# Exploring substitutions in a minibinder against PhzA1

The target was phenazine biosynthesis protein PhzA1 from Pseudomonas aeruginosa.

Target sequence: MNGQRYRETPLDIERLRRLNRATVERYMAMKGAERLQRHSLFVEDGCAGNWTTESGEPLVFRGHESLRRLAEWLERCFPDWEWHNVRIFETEDPNHFWVECDGRGKALVPGYPQGYCENHYIHSFELENGRIKRNREFMNPIQKLRALGIAVPQIKRDGIPT

Starting binder sequence: MSKIDIILDADNPEKMDQIFEAVNEQGATTKEEIRAVVRSKVKELLGEEPEDDDVSEVVLIVRYAIPY

The predicted pose of the binder on its target:
Amino acid sequence: MNGQRYRETPLDIERLRRLNRATVERYMAMKGAERLQRHSLFVEDGCAGNWTTESGEPLVFRGHESLRRLAEWLERCFPDWEWHNVRIFETEDPNHFWVECDGRGKALVPGYPQGYCENHYIHSFELENGRIKRNREFMNPIQKLRALGIAVPQIKRDGIPT
Amino acid sequence: MSKIDIILDADNPEKMDQIFEAVNEQGATTKEEIRAVVRSKVKELLGEEPEDDDVSEVVLIVRYAIPY
């Protein structure tokens, strides 16, 4: 690092925010075969994954090759997956966005019954100059397991107001 | 092309399909159980002991699709 940049202005920050937001919007709007190209929205060492797992450890795919491979298998297993009801939230950091959305699609995982997955998601996006550095997905894995016909324990709520 | 690329080739999905099927057939639900099933099946499909990183790559895809 060779010192301070020449200057940063409020207009430069707003341009960066808009550039980054456009990438988030494109990520959320991709569907069908477009989803096979999601890795192109990432920096070369960027990553994506699921932060809601049974072990508590995230599932992280790093780099374009890993991200491309994931997208290829997701297109086979969830071929009509789409994001719906997308709401994008800006933060004070022009490089950080939150998204609330729903995900829906057929579940075609070999060996499991065919199903339909509906779930609620929160995504975090951290970006560098219009490319995604890290995408974190938070969701209810129970709903995805149910879409695959997997029995999950029922949580009893007797005596708790709902 | 590494040997794991043969497993993960989406244009020739039969080997990966067998891995998904084995996870279900063997009732694997934990990280450790899924990894063990994947390692065993990859070894069978390739005819040799797979590298840990290759097993991990397959496990990541399996667990993303079936998010125990």
């Amino acid at each position: 690092m060779n010192g301070q940049r020449y200057r940063e202005t409020p207009l430069d920050i707003e341009r960066l925010r808009r550039l980054n937001r456009a990438t988030v919007e494109r990520y959320m709007a991709m569907k069908g075969a477009e989803r096979l190209q999601r890795h192109s929205l990432f920096v070369e060492d960027g990553c994506a994954g699921n932060w809601t797992t049974e072990s508590g450890e995230p599932l992280v795919f790093r780099g374009h090759e890993s991200l491309r491979r994931l997208a290829e298998w997701l297109e086979r297993c969830f071929p009509d997956w789409e994001w719906h009801n997308v709401r994008i939230f800006e933060t004070e950091d022009p490089n950080h966005f939150w998204v609330e959305c729903d995900g829906r699609g057929k579940a075609l995982v070999p060996g499991y019954p065919q199903g339909y997955c509906e779930n609620h998601y929160i995504h975090s996006f951290e970006l560098e100059n219009g490319r995604i550095k890290r995408n974190r997905e938070f969701m209810n894995p129970i709903q995805k397991l149910r879409a695959l016909g997997i029995a999950v324990p029922q949580i009893k709520r007797d005596g708790i107001p709902t | 092309m590494s040997k794991i690329d043969i497993i993960l080739d989406a244009d020739n999905p039969e080997k990966m399909d067998q891995i998904f099927e084995a996870v279900n057939e063997q009732g694997a639900t934990t990280k450790e159980e899924i990894r063990a099933v994947v390692r065993s099946k990859v070894k069978e499909l390739l005819g040799e002991e797979p590298e840990d990183d290759d097993v991990s790559e397959v496990v990541l895809i399996v667990r993303y699709a079936i998010p125990y």

All structures and binding effects described here were computed rather than measured.

## 1. D5->S + L8->S + R63->Y

The first mutant, D5->S + L8->S + R63->Y, was expected to reduce affinity sharply, so the starting sequence remained the working design. Binder D5 had formed a salt bridge with target R69, L8 had rested against that same arginine, and R63 against target L59. The mutant could not be placed reliably, and no single substitution could be blamed.

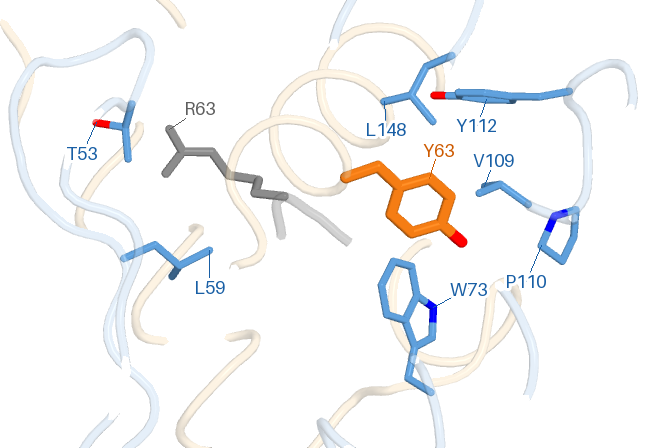
R63->Y with target residues including L59, W73 and Y112, showing the old side chain in gray, the new in orange and the target's in blue. The close-ups each come from a single predicted structure, whose polar contacts are dashed; the text follows the consensus of the predictions, so the two can differ.

## 2. D17->N

D17->N, in helix 2, was also expected to reduce affinity greatly. The aspartate had touched target P110, whereas the mutant's binding mode was uncertain. Asparagine is similar in size, suggesting that the charge mattered, although a proline contact did not explain why.

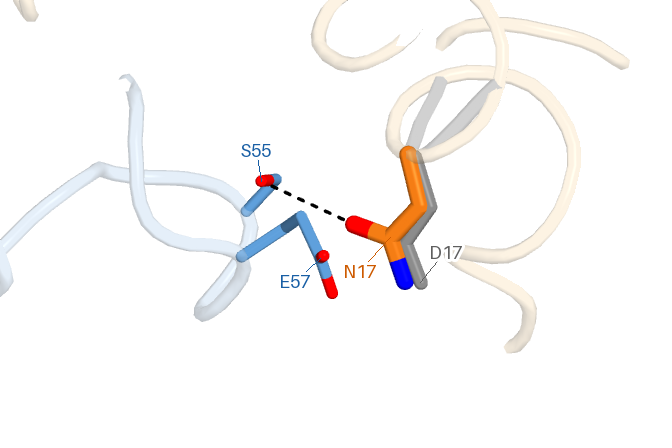
D17->N with target S55 and E57, the old binder overlaid on the new pose.

## 3. D9->Y

Predicted affinity held steady with D9->Y, which was not kept. This loop aspartate had only grazed target R69 and W73, and tyrosine merely brushed W73. The ring apparently found little surface to cover.

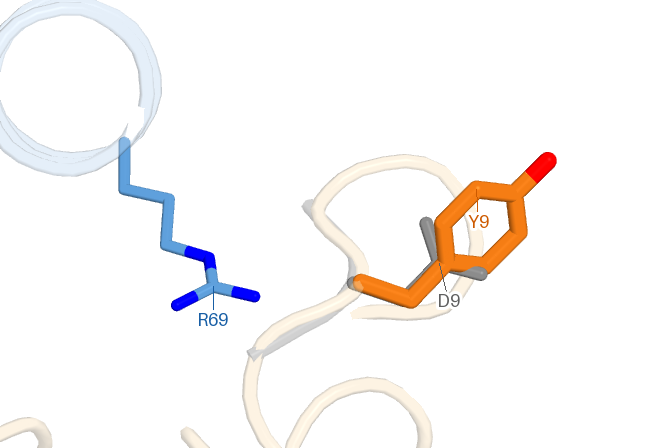
D9->Y with target R69.

## 4. D17->I + V23->I + R63->E

A large reduction in affinity was expected from D17->I + V23->I + R63->E. The original residues had met target P110, Y112 (faintly) and L59, respectively, but no dependable complex emerged for the mutant. Losing binder D17 again may have contributed, though the charge reversal at 63 and the added bulk at 23 were also candidates.

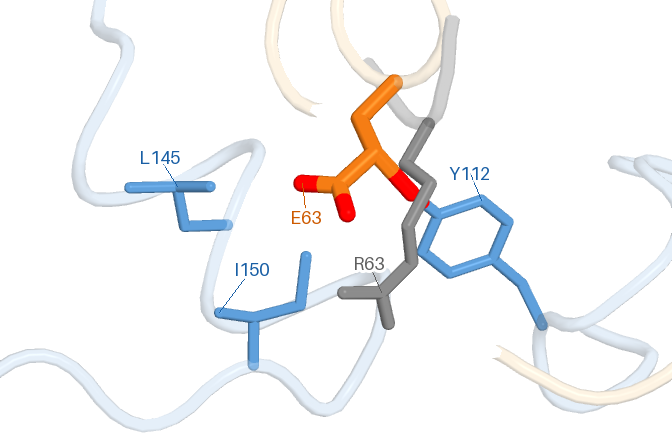
R63->E with target Y112, L145 and I150, the old binder overlaid on the new pose.

## 5. P13->A

P13->A was expected to leave affinity about the same and was set aside. In helix 2, alanine lay against target W73 and R76 just as proline had, so the proline ring seemed dispensable.

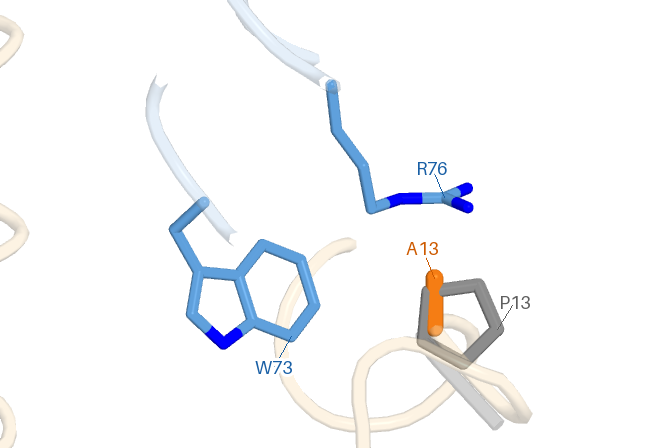
P13->A with target W73 and R76.

## 6. E21->I + N24->Y + Y68->L

E21->I + N24->Y + Y68->L was expected to enhance affinity slightly and became the working design. In helix 2, I21 retained the contact with target P110. Y24 gave up asparagine's hydrogen bond to the target G111 backbone, but extended along G111 and Y112 to reach P113. At the binder's C-terminus, L68 kept target L145 while losing E54 and I150. Broader coverage of the target loop may have helped, but the substitutions shared the credit.

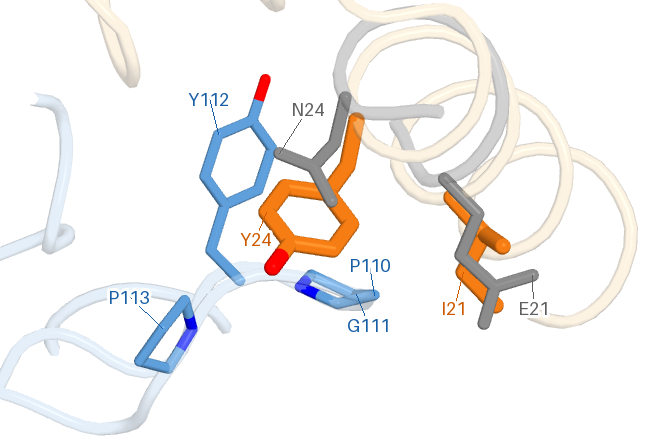
N24->Y and E21->I with target P110, G111, Y112 and P113.

## 7. Y24->Q

No appreciable change in affinity was predicted for Y24->Q, and tyrosine stayed. Glutamine still lay along target G111 and Y112 but no longer engaged P113, which argued against that extra contact being important.

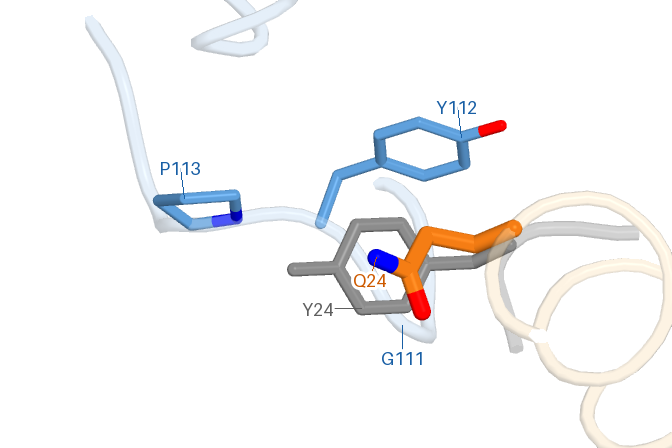
Y24->Q with target G111, Y112 and P113.

## 8. L8->E

L8->E, in helix 1, was expected to reduce affinity severely. Leucine had leaned on target R69 and made a backbone hydrogen bond to W73, while the mutant had no trustworthy placement. A glutamate might look suited to a nearby arginine, but this position probably needed nonpolar contact with the arginine's long side chain.

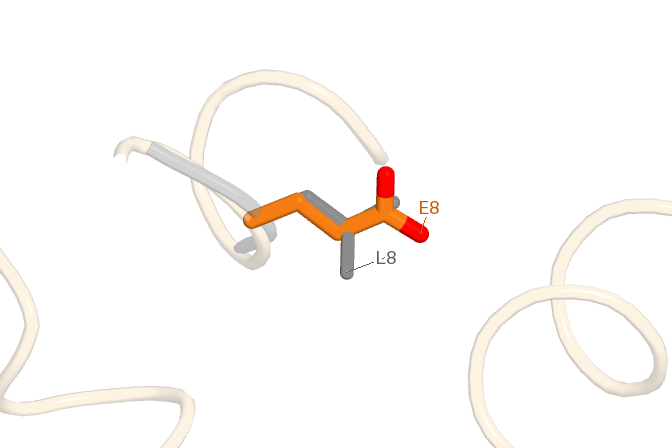
L8->E, the old binder overlaid on the new pose, with no target residue near enough to draw.

## 9. I21->E

The reversion I21->E left expected affinity essentially unchanged, and isoleucine was retained. Both side chains contacted target P110, suggesting that the carbon portion of either sufficed and that this position had contributed little in mutant 6.

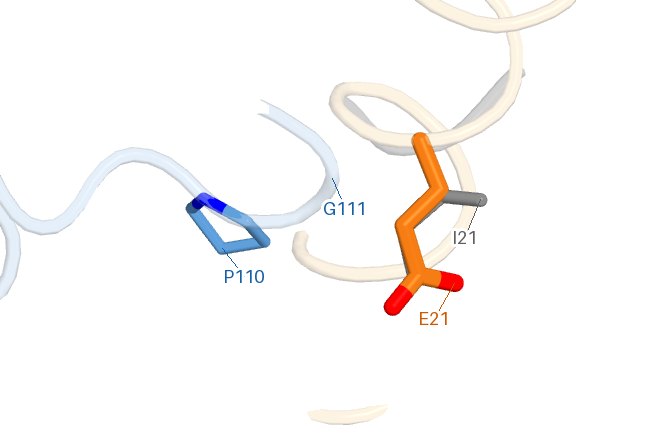
I21->E with target P110 and G111.

## 10. D5->W

With D5->W, predicted affinity fell steeply. The substitution removed a negative charge close to target E65, but also the salt bridge to R69, and the binder's position became uncertain. The bridge may have outweighed the repulsion, or the bulky indole may have fitted poorly.

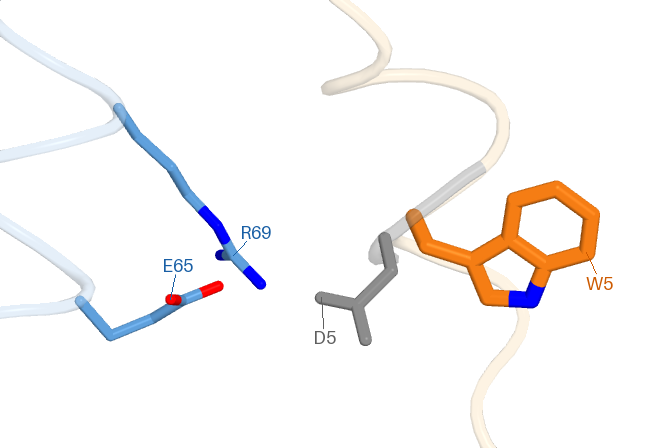
D5->W with target E65 and R69.

## 11. F20->W

F20->W was expected to reduce affinity greatly. From helix 2, phenylalanine had nestled against target C77, V109 and P110. Tryptophan kept these and added target W73, but binder A10 lost W73 and binder Y24 lost target P113. The larger ring possibly disturbed the surrounding fit, though the contacts hardly explained so large a penalty.

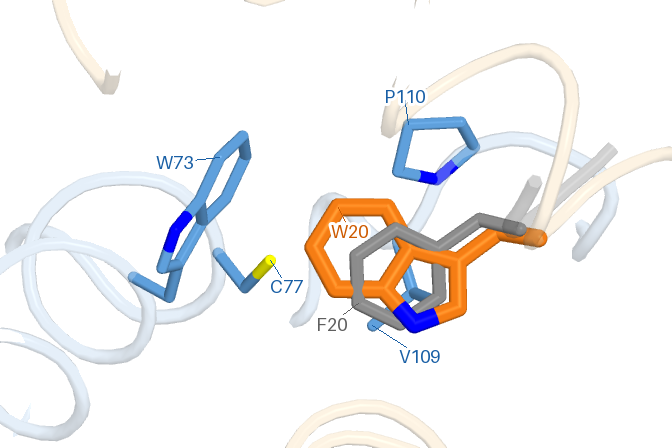
F20->W with target W73, C77, V109 and P110.

## 12. D9->V

A steep reduction in affinity was expected for D9->V. Aspartate had only skimmed target W73, yet the mutant could not be positioned with confidence. Since tyrosine had been tolerated earlier, charge loss was an unlikely sole cause. Valine branches close to the backbone and may have strained the binder's loop.

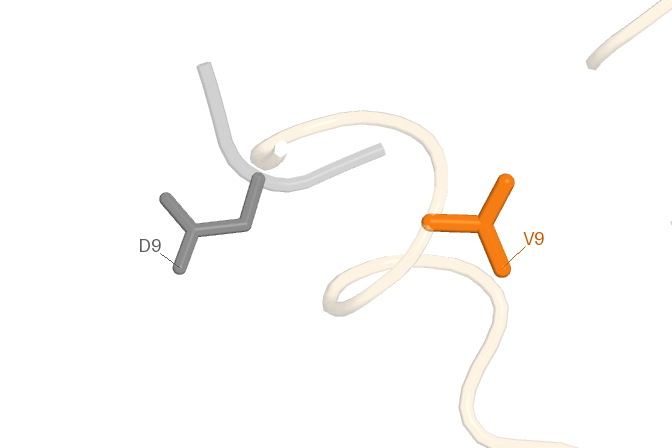
D9->V, the old binder overlaid on the new pose, with no target residue within drawing range.

## 13. Y64->V

Y64->V, in helix 4, was expected to reduce affinity. Tyrosine had sat among target G49, N50, F61, L70 and L74 and hydrogen-bonded to E137. The mutant bound in a different arrangement, with valine against target P141, K144 and L145 and backbone hydrogen bonds to E54 and K144. Valine was presumably too small to fill the original pocket.

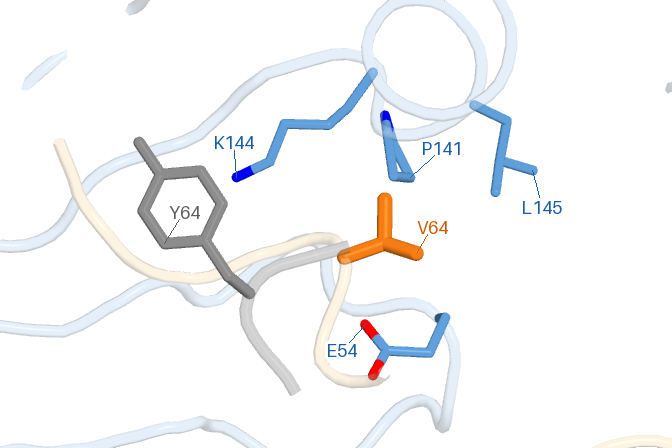
Y64->V with target E54, P141, K144 and L145, the old binder overlaid on the new pose.

## 14. I21->A + Y64->F + A65->I

Together, I21->A + Y64->F + A65->I made little difference to predicted affinity and were not adopted. A21 nearly lost touch with target P110. F64 occupied the tyrosine's pocket but lacked the hydroxyl that bonded to target E137. I65 reached target W73, L74, C77, F78 and V109. Gains and losses may have cancelled.

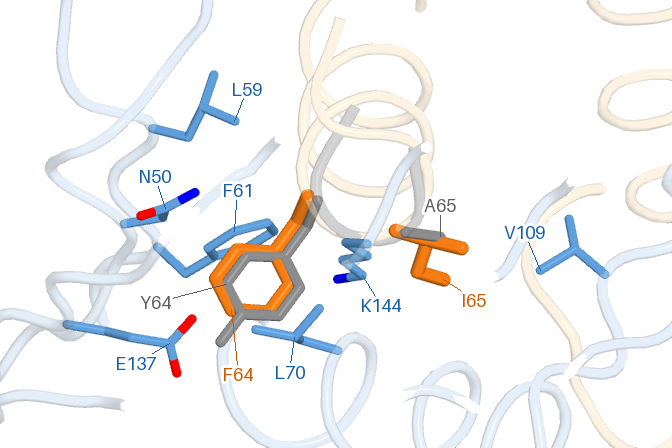
Y64->F and A65->I with target residues including F61, L70, V109 and E137.

## 15. Y24->T

Y24->T was expected to reduce affinity. Threonine stayed against target G111 and Y112 and even hydrogen-bonded to Y112, while losing P113. Glutamine had lost P113 without penalty, so a likelier cause was threonine's short, branched side chain, which tends to suit helices poorly.

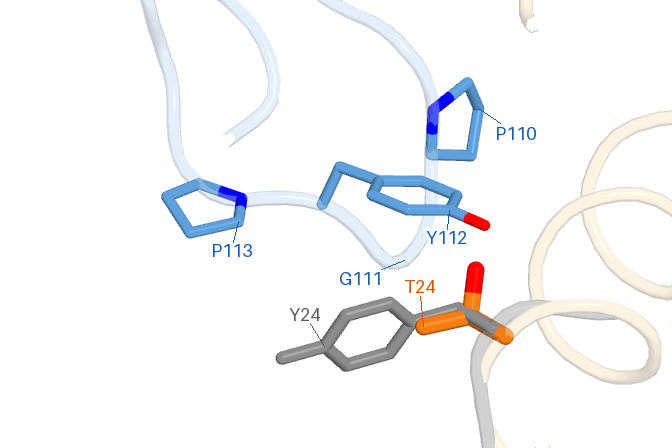
Y24->T with target P110, G111, Y112 and P113.

## 16. A65->I

On its own, A65->I was expected to enhance affinity, and it entered the working design. From helix 4, alanine had scarcely reached target F78, V109, K144 and L148. Isoleucine pressed against target W73, L74, C77, F78 and V109, apparently filling a hydrophobic hollow. This implied that I21->A, Y64->F or both had masked the benefit in mutant 14.

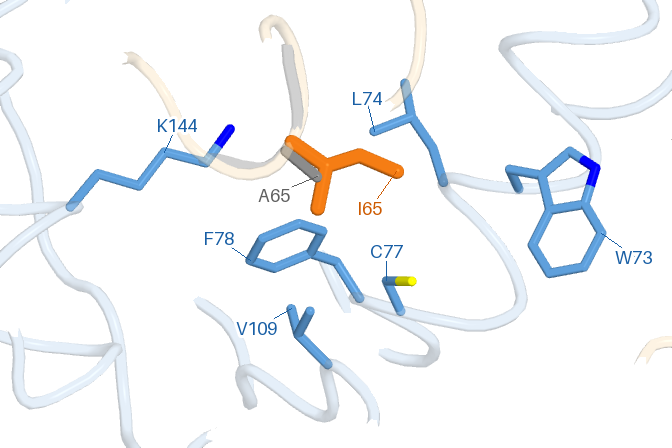
A65->I with target W73, L74, C77, F78, V109 and K144.

## 17. A10->S

Affinity was expected to stay level with A10->S, so alanine remained. Serine preserved this loop position's contact with target W73 and added a hydrogen bond to E72. That bond perhaps only replaced ones the two groups could make with water.

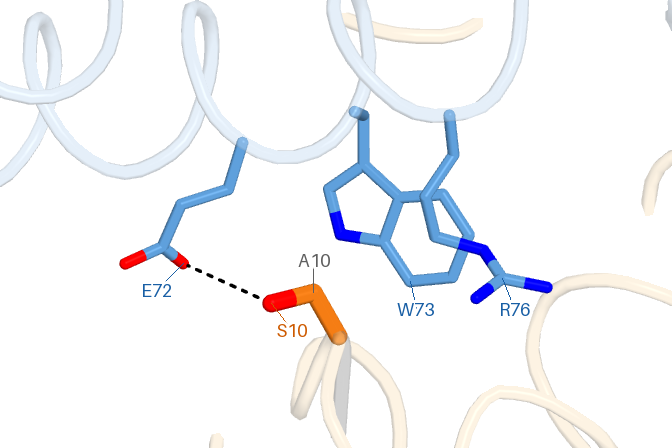
A10->S with target E72, W73 and R76.

## 18. P67->G

Enhanced affinity was predicted for P67->G, which was carried forward. Proline, in the binder's tail, had rested on target P141, K144 and L145, which glycine only brushed. However, binder L68 gained target E54 and I150, while binder I66 lost target V109. A more flexible backbone may have let the terminal leucine settle better.

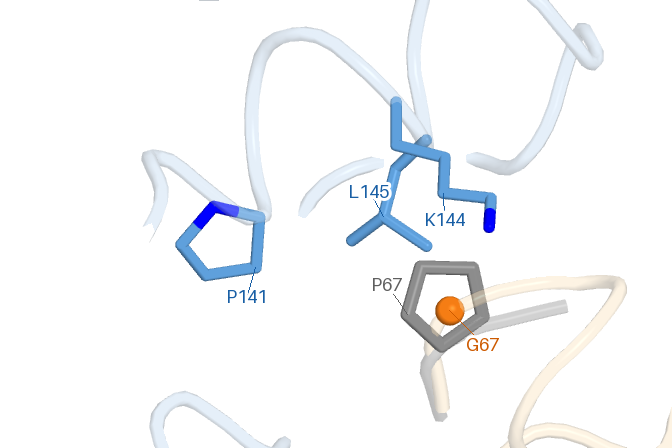
P67->G with target P141, K144 and L145.

## 19. D9->V

In the updated working design, D9->V was again expected to reduce affinity and was discarded. The faint contact with target W73 gave way to no consistent contact. Binder D5 lost its salt bridge to target R69, and binder L8 lost target R69 and W73. Binder A10 took over those partners and binder D11 paired with target R68, a rearrangement consistent with valine distorting the loop.

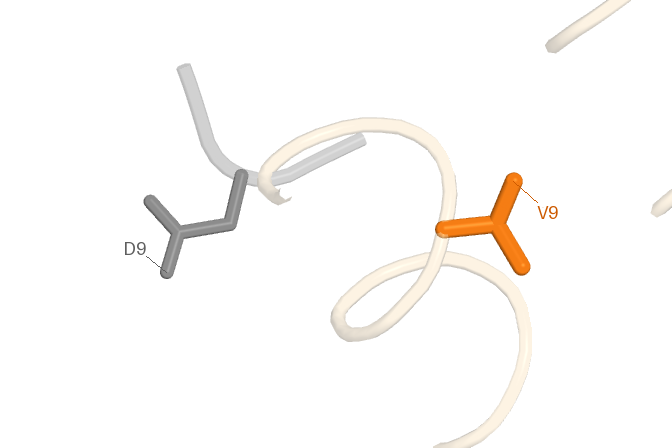
D9->V, the old binder overlaid on the new pose, with no target residue close enough to show.

## The resulting design

The best design was mutant 18, carrying E21->I + N24->Y + A65->I + P67->G + Y68->L. Its interface was modelled confidently, and its expected affinity was far higher than that of the starting binder.

Final sequence: MSKIDIILDADNPEKMDQIFIAVYEQGATTKEEIRAVVRSKVKELLGEEPEDDDVSEVVLIVRYIIGL

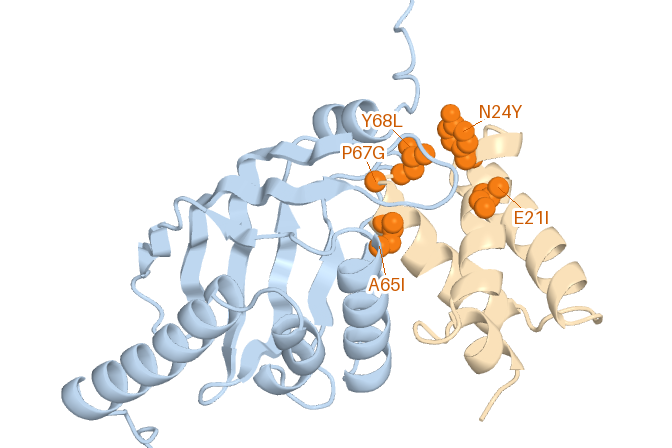
The whole final complex, with the target pale blue, the binder pale orange and side chains that differ from the start as orange spheres.

## What PhzA1 wanted from a binder

The predictions favored a largely hydrophobic interface carried by binder helices 2 and 4. They preferred an aromatic ring at 64 in the pocket lined by target F61, L70 and L74, with tyrosine also reaching E137. They favored isoleucine over alanine at 65, against target W73, C77, F78 and V109, and phenylalanine over tryptophan at 20. In the tail, flexible glycine at 67 did better than proline.

Around that core, the predictions supported keeping binder D5 and L8 as acidic and nonpolar partners for target R69, along with binder D17, whose role remained unexplained. Binder positions 10, 13 and 21 tolerated the single substitutions tried, and 24 accepted a longer side chain, tyrosine or glutamine.

The changes to avoid, by these predictions, were tryptophan at 5 or 20, glutamate at 8, loss of the aspartate at 17, and the short branched residues valine at 9 or 64 and threonine at 24.